Substitutions in a minibinder against spermidine N(1)-acetyltransferase

The target was spermidine N(1)-acetyltransferase from Campylobacterales.

Target sequence: MKLIGEHLYLRPLHVNDALGDYPSWLNDRVVCQYNSHGDTLYTQEMALSYIQSMQNNLTCKVFAMCDKTSDKHIGNIALQAISPKNKSAEFAILLGDKAYWGKGLSKEAGKLLLDYGFDFLKLHRIYCGTSEANVPMQHLARSLGMELEGRRKEALLKHENFYDVLEYGIVQKPIQNRSTSDIES

Starting binder sequence: GLLILMDNRAFFRASDGRIYLVDYDPSAKTAEAVAADILERSGKARELSDEEERQLAALLEEEFRREQ

Structure prediction before any mutation:
């Protein structure tokens, strides 16, 4: 199963990925500067245990972001906290390979996952939260069509500082007057 | 539009809001070769029934877990 983009594709995160570059991203202070990772050693065994825990988790779908040409595993992207009752999920992304930064790939991957969530999983709402200091993630959320919905005051502690968490969300708009819609490919 | 590949089948949502299925050449080894073959065949895609669309989420869930 693959979600096909222009420069990358998404595939299920696999147990063999614990033997690749993925664990090293979670030990990289620059990659993890705005999240809760990077302060303790993250091992291949911890990565394997995480992937194995996901094999039976109905509320979480983690994908590997892969370069379409080289097949290189460059990041992880997920729908998590999937609620079938509310038709909602949380969006999460980590573009771990710094050589792939600044190329629009997070937006490309985010669009693939949102389209999958809305069109194939029949979700109604997708949301994410990020540190007020994480300007790149705020730009990504807006570029995906998400709106700022709230601010959780001092909800994140990182390196002895408290940060507000900005909450973003997107709701799929209903298709109106389907009898008059144009067909495009 | 999102293209989902599963085995030798491709699923995509057209502008009419319906989900379509097309078979692609199983000998295509790269995502680029598969995408090119599907584009060539897009005029022969079959629309999924309402029942098939309802079942597709469960099918994709099952395939996702098999591949982890």
């Amino acid at each position: 199963m693959k979600l096909i983009g222009e420069h990358l594709y998404l595939r299920p995160l696999h147990v063999n990925d614990a033997l690749g570059d993925y664990p090293s991203w979670l030990n990289d202070r620059v990659v993890c500067q705005y999240n809760s990772h990077g302060d303790t050693l993250y091992t291949q065994e911890m990565a394997l245990s995480y992937i194995q825990s996901m094999q039976n988790n109905l509320t979480c779908k983690v994908f590997a972001m892969c370069d379409k040409t080289s097949d290189k595993h460059i990041g992880n992207i997920a729908l998590q906290a999937i609620s079938p009752k509310n038709k909602s999920a949380e969006f999460a992304i980590l573009l771990g390979d710094k050589a792939y930064w600044g190329k629009g790939l997070s937006k490309e991957a985010g669009k693939l996952l949102l389209d999958y969530g809305f069109d194939f999983l029949k979700l109604h709402r997708i949301y994410c939260g990020t540190s007020e200091a994480n300007v790149p993630m705020q730009h990504l959320a807006r570029s995906l069509g998400m709106e700022l919905e709230g601010r959780r005051k001092e909800a994140l502690l990182k390196h002895e500082n408290f940060y507000d968490v900005l909450e973003y969300g997107i709701v799929q708009k209903p298709i109106q007057n389907r009898s008059t819609s144009d067909i495009e490919s | 539009g999102l293209l989902i590949l599963m085995d030798n089948r491709a699923f995509f949502r057209a502008s009419d809001g319906r989900i379509y299925l097309v078979d692609y050449d199983p000998s295509a080894k790269t995502a680029e070769a598969v995408a090119a073959d599907i584009l060539e065949r897009s005029g022969k895609a079959r629309e999924l029934s309402d029942e098939e669309e309802r079942q597709l989420a469960a099918l994709l869930e099952e395939e996702f877990r098999r591949e982890q």

All structures here were modeled, so read every effect on binding as a prediction rather than a measurement.

The first mutant carried D16K, and predicted affinity fell sharply from that of the starting design, the initial incumbent. Asp16, in a binder loop, had rested against target Ile183, whereas the lysine version could not be placed reliably on the target. The charge reversal may have been responsible, but a contact with isoleucine does not explain so large a loss.

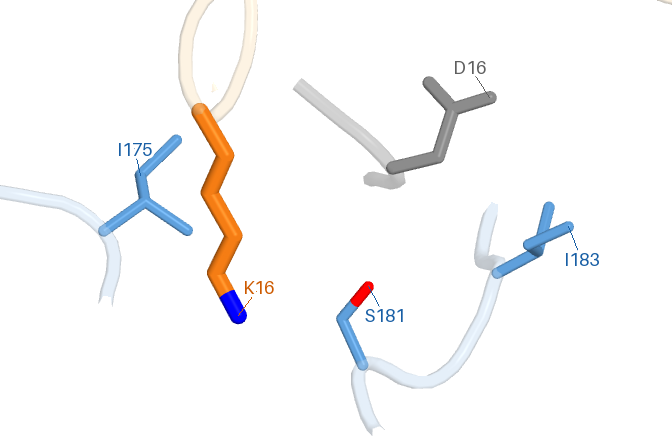
D16K is overlaid on the earlier pose near target Ile175, Ser181 and Ile183, with the old side chain in gray, the new one in orange and target residues in blue. Only one of the repeated predictions is pictured each time, with dashes for its possible hydrogen bonds; some don't hold up in repeat predictions, and the text doesn't count them.

I4Q/Q68P was computed to be strongly unfavorable. Ile4, on the binder's first strand, had packed against target Leu3, Tyr116 and Phe120, while the binder's terminal Gln68 had made a backbone hydrogen bond with target Val15. Glutamine would bring a polar amide into a greasy patch, and proline lacks a backbone NH. The mutant had no dependable binding mode, and either substitution could have been the cause.

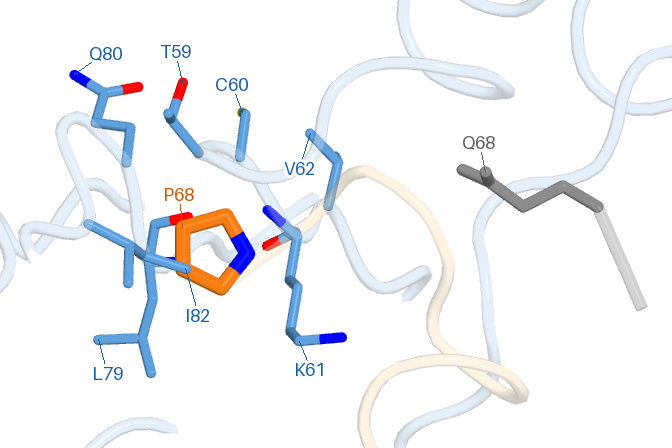
Q68P is superimposed on the earlier pose, with target residues including Cys60, Lys61 and Val62.

L2F/L60I was far inferior by the score. Leu2, in the binder's opening loop, had nestled among target Leu3, Leu112, Asp115, Tyr116 and Phe120, and Leu60, on its second helix, had met target Met1 and Phe120. Both replacements were hydrophobic, yet no trustworthy complex emerged. Shape probably mattered at one or both sites, since phenylalanine is bulkier than leucine and isoleucine branches closer to the backbone.

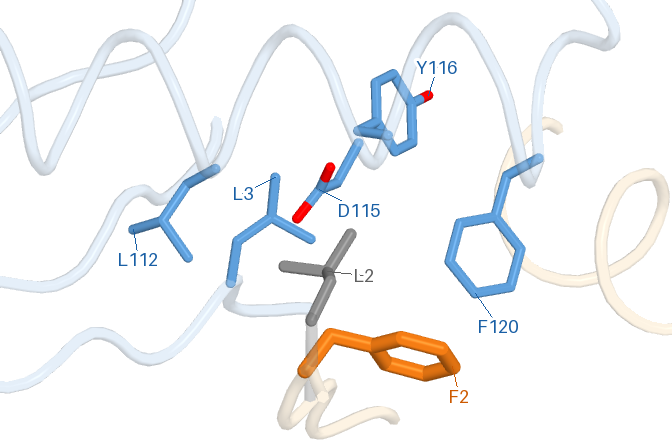
L2F is shown among target Leu3, Leu112, Asp115, Tyr116 and Phe120.

With I4L alone, predicted affinity fell steeply. Merely moving a methyl branch in the side chain that faced target Leu3, Tyr116 and Phe120 left the binder's position uncertain. Beta-branched residues such as isoleucine favor strands, so the original may have both steadied the binder's strand and fitted the patch more closely.

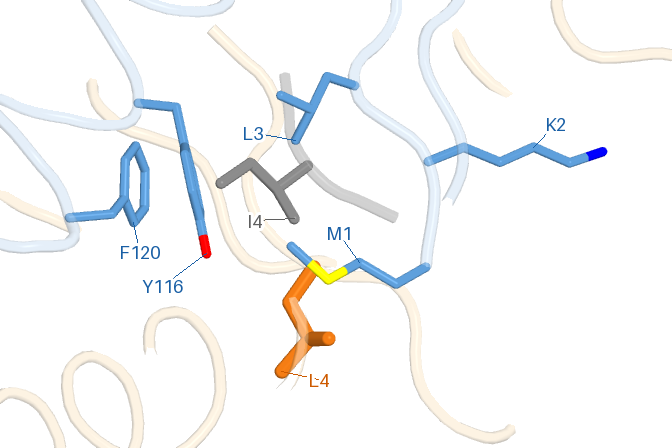
I4L is laid onto the earlier pose beside target Met1, Lys2, Leu3, Tyr116 and Phe120.

The next mutant, L60W, was computed to be highly unfavorable. Binder Leu60 had lain against target Met1 and Phe120, and with tryptophan there the modeling found no convincing arrangement. The large indole ring plausibly needed more room than this site offered.

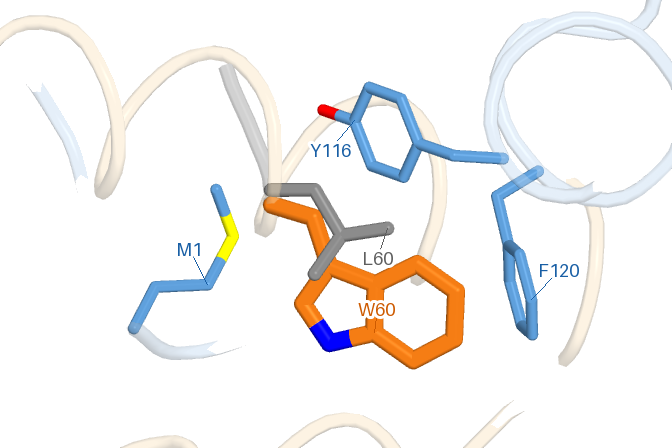
L60W appears with target Met1, Tyr116 and Phe120.

I4F/Q68R was greatly inferior to the incumbent by the score. It put an aromatic ring where binder Ile4 had met target Leu3, Tyr116 and Phe120, and a positive side chain where the binder's tail had bonded to target Val15. No new contacts could be assigned with confidence. The earlier I4L result made position 4 the likelier cause, although the arginine was not tested separately.

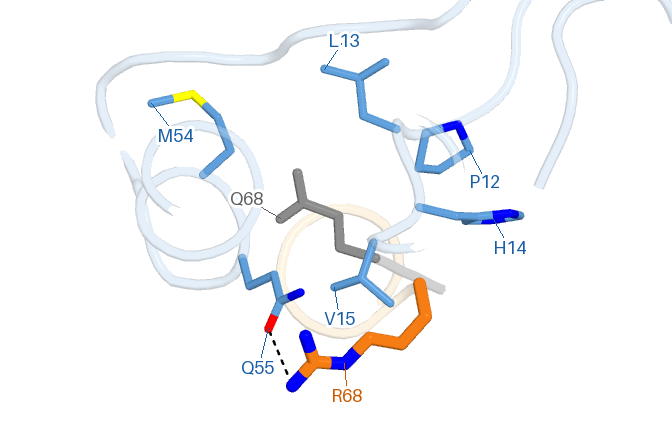
Q68R is drawn near target Pro12, Leu13, His14, Val15, Met54 and Gln55.

With R18K, predicted affinity rose. Arg18, on the binder's third strand, had sat close to target Arg178, bringing like charges together. Lys18 was still positive but made no persistent contact with the target, so relief of that repulsion was a reasonable explanation. This mutant became the incumbent, and R18K was carried forward.

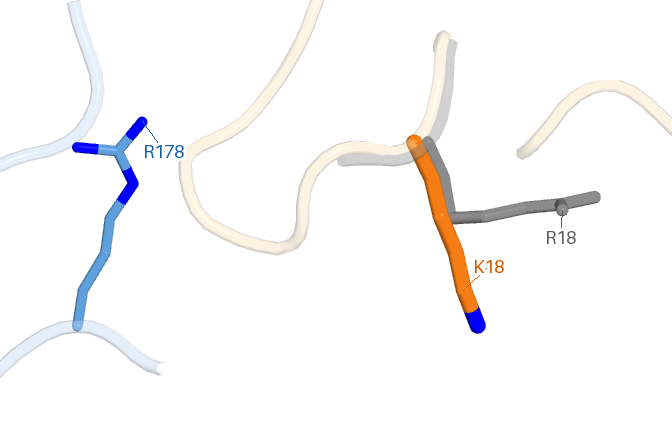
R18K is shown with target Arg178.

A14M/F64Q was computed to be very unfavorable against the new incumbent. Ala14, on the binder's second strand, had no lasting target contact, whereas Phe64, on its second helix, had packed against target Met1, Pro12, Lys61, Val62 and Phe63. The mutant could not be positioned reliably. Losing an aromatic ring from that largely nonpolar surface seemed the simplest cause, but the larger methionine might also have disturbed the binder's own fold.

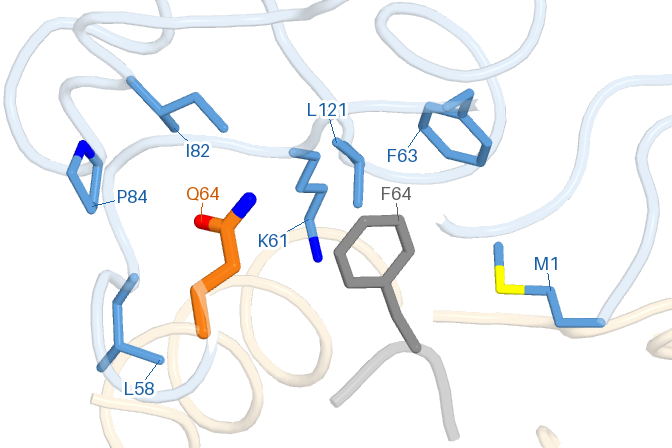
F64Q is overlaid on the earlier pose, with target residues including Met1, Leu58, Lys61 and Phe63.

L5A/A57G was far superior by the score. On the binder's first strand, Ala5 gave up leucine's packing against target Ile4 but kept the backbone hydrogen bond to target Lys2. Position 57, on the second helix, only grazed target Phe120 as either alanine or glycine. New packing appeared elsewhere: binder Met6 against target Met1, binder Val34 against target Ile4, and binder Gln68 against target Met54. Trimming side chains may have let the binder settle more snugly, though neither substitution could be credited alone. Both joined R18K in the incumbent.

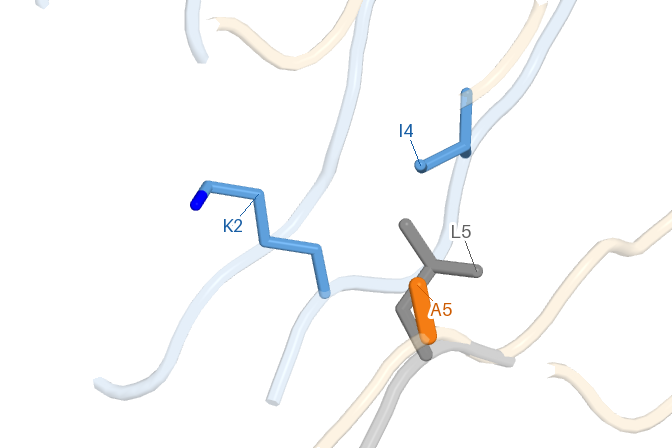
L5A is pictured beside target Lys2 and Ile4.

After L3P, predicted affinity fell a long way. Binder Leu3, on the first strand, had been hydrogen-bonded to target Ile4, backbone to backbone, and the proline mutant gave no credible complex. Proline cannot donate a backbone hydrogen bond and fits poorly within strands, so it probably broke this pairing.

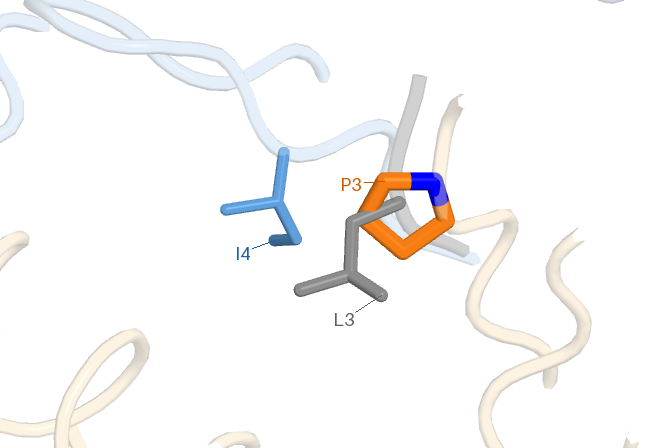
L3P is shown next to target Ile4.

L3I/E61D was about level with the incumbent by the score and was not kept. Binder Ile3 preserved the backbone bond to target Ile4, and Asp61, on the second helix, preserved glutamate's salt bridge to target Lys61. Binder Arg65 exchanged a hydrogen bond to the backbone of target Met54 for packing on target Leu58, and binder Gln68 lost its bond to target Val15. These shifts apparently mattered little or offset one another.

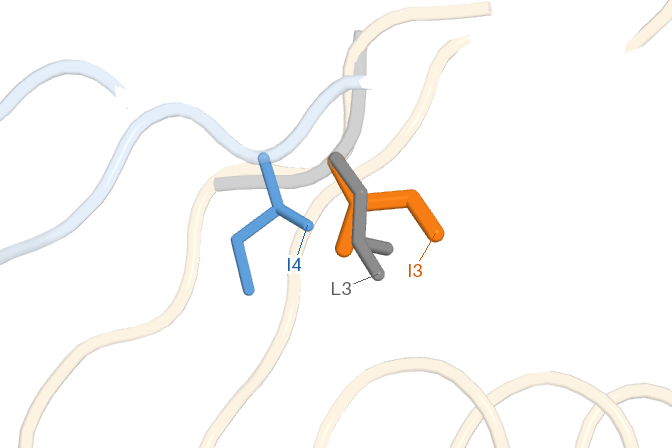
L3I is drawn alongside target Ile4.

The pair A35P/E61Q was computed to be severely unfavorable. Ala35, on the binder's first helix, had only brushed target Ile4 and Lys68, but a proline there could have distorted the helix. Glutamine at position 61 removed the charge needed for the salt bridge to target Lys61. The modeled complex was too uncertain to interpret, and the two effects could not be separated.

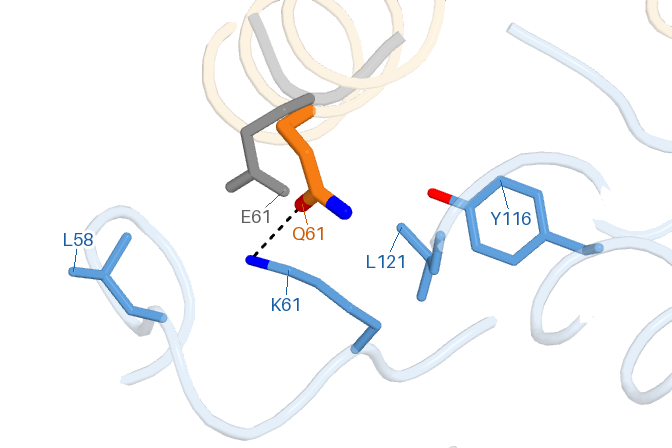
E61Q appears with target Leu58, Lys61, Tyr116 and Leu121.

For I19L/V34M, predicted affinity fell. Leu19, on the binder's third strand, still leaned on target Phe120 as isoleucine had, while Met34, on the first helix, contacted target Lys2 in place of Ile4. Binder Glu32 gained a backbone hydrogen bond with target Lys68. However, binder Met6 and Arg13 lost their packing on target Met1 and Asp119, respectively, and binder Arg65 lost its bond to the backbone of target Cys60. The longer methionine may have nudged the binder out of its close fit, although I19L could have contributed.

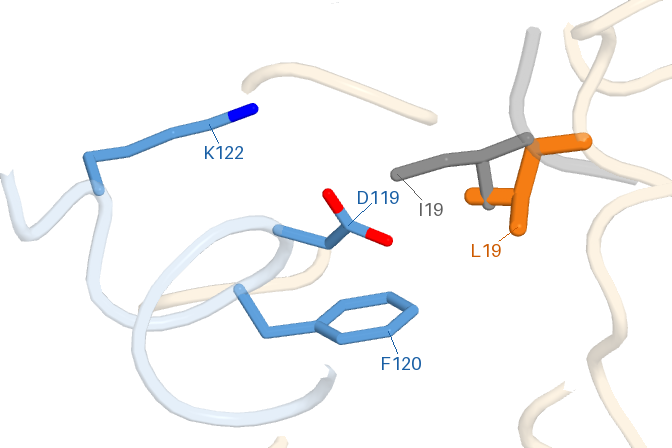
I19L is shown near target Asp119, Phe120 and Lys122.

E32D/E61D left predicted affinity essentially unchanged, and the incumbent stayed. Glu32, on the binder's first helix, had scarcely reached target Lys68 and Thr69, whereas Asp32 packed against Lys68, formed a salt bridge with it and hydrogen-bonded to Thr69. Binder Asp61 again held target Lys61. Meanwhile, binder Arg65 gained packing on target Leu58 but lost its bonds to the backbone of target Met54, Asn57 and Cys60. Gains and losses may have canceled, or the new polar contacts may have been worth little in competition with water.

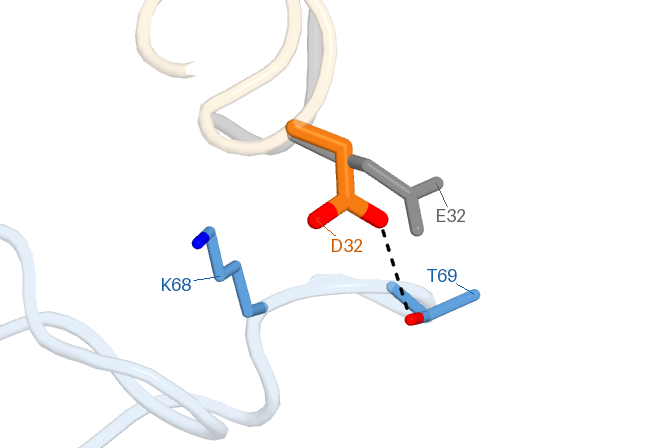
E32D is pictured with target Lys68 and Thr69.

On its own, L3I was computed to be roughly neutral and was not adopted. The backbone bond to target Ile4 persisted, and binder Glu32 picked up a hydrogen bond to target Thr69. Taken with the proline result, this suggested that binder position 3 contributed mainly through its backbone.

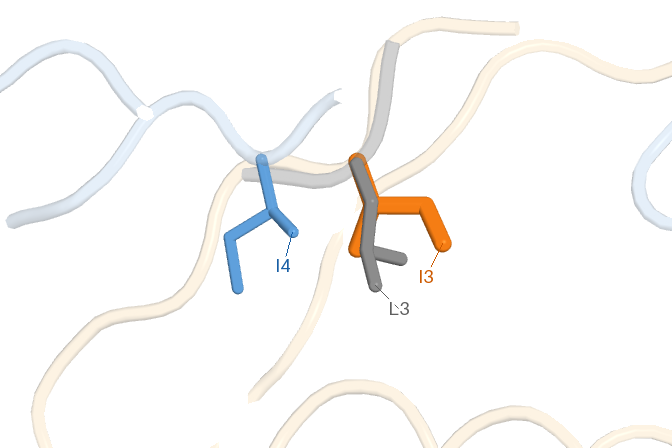
The single substitution L3I is shown beside target Ile4.

The best design overall was L5A/R18K/A57G, which was far superior to the start by the score and had a confidently predicted interface.

Final binder sequence: GLLIAMDNRAFFRASDGKIYLVDYDPSAKTAEAVAADILERSGKARELSDEEERQLGALLEEEFRREQ

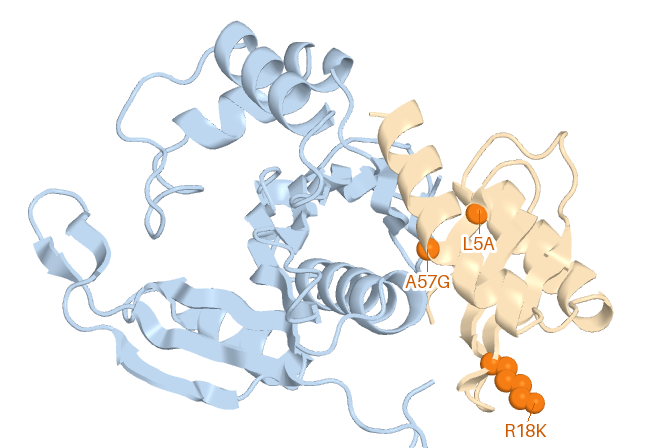
The whole final complex has the target in pale blue and the binder in pale orange, with the side chains changed by L5A/R18K/A57G as orange spheres.

For this target, the predictions favored a binder strand that paired with the backbone of target Lys2 and Ile4. Binder position 3 accepted leucine or isoleucine, but not proline. Next to it, binder Leu2 and Ile4 covered the hydrophobic patch around target Leu3, Tyr116 and Phe120, and even leucine was a poor replacement at position 4. Binder Ile19, Leu56 and Leu60 completed the packing on target Phe120, with tryptophan disfavored at 60. The aromatic binder Phe64 covered the surface around target Met1, Pro12 and Phe63, although it, like Leu2, was changed only alongside another substitution.

Around that core, the favored design kept salt bridges from binder Arg13, Glu53 and Glu61 to target Asp119, Lys122 and Lys61, respectively, and either acidic residue appeared to serve at 61. The predictions preferred lysine to arginine at binder position 18, where arginine had approached target Arg178. They most strongly rewarded the small Ala5 and Gly57 taken together, with binder Val34 then packing on target Ile4. They argued against lysine at binder position 16, against proline in the pairing strand and possibly the first helix, and against changing the shape or polarity of the central hydrophobic side chains.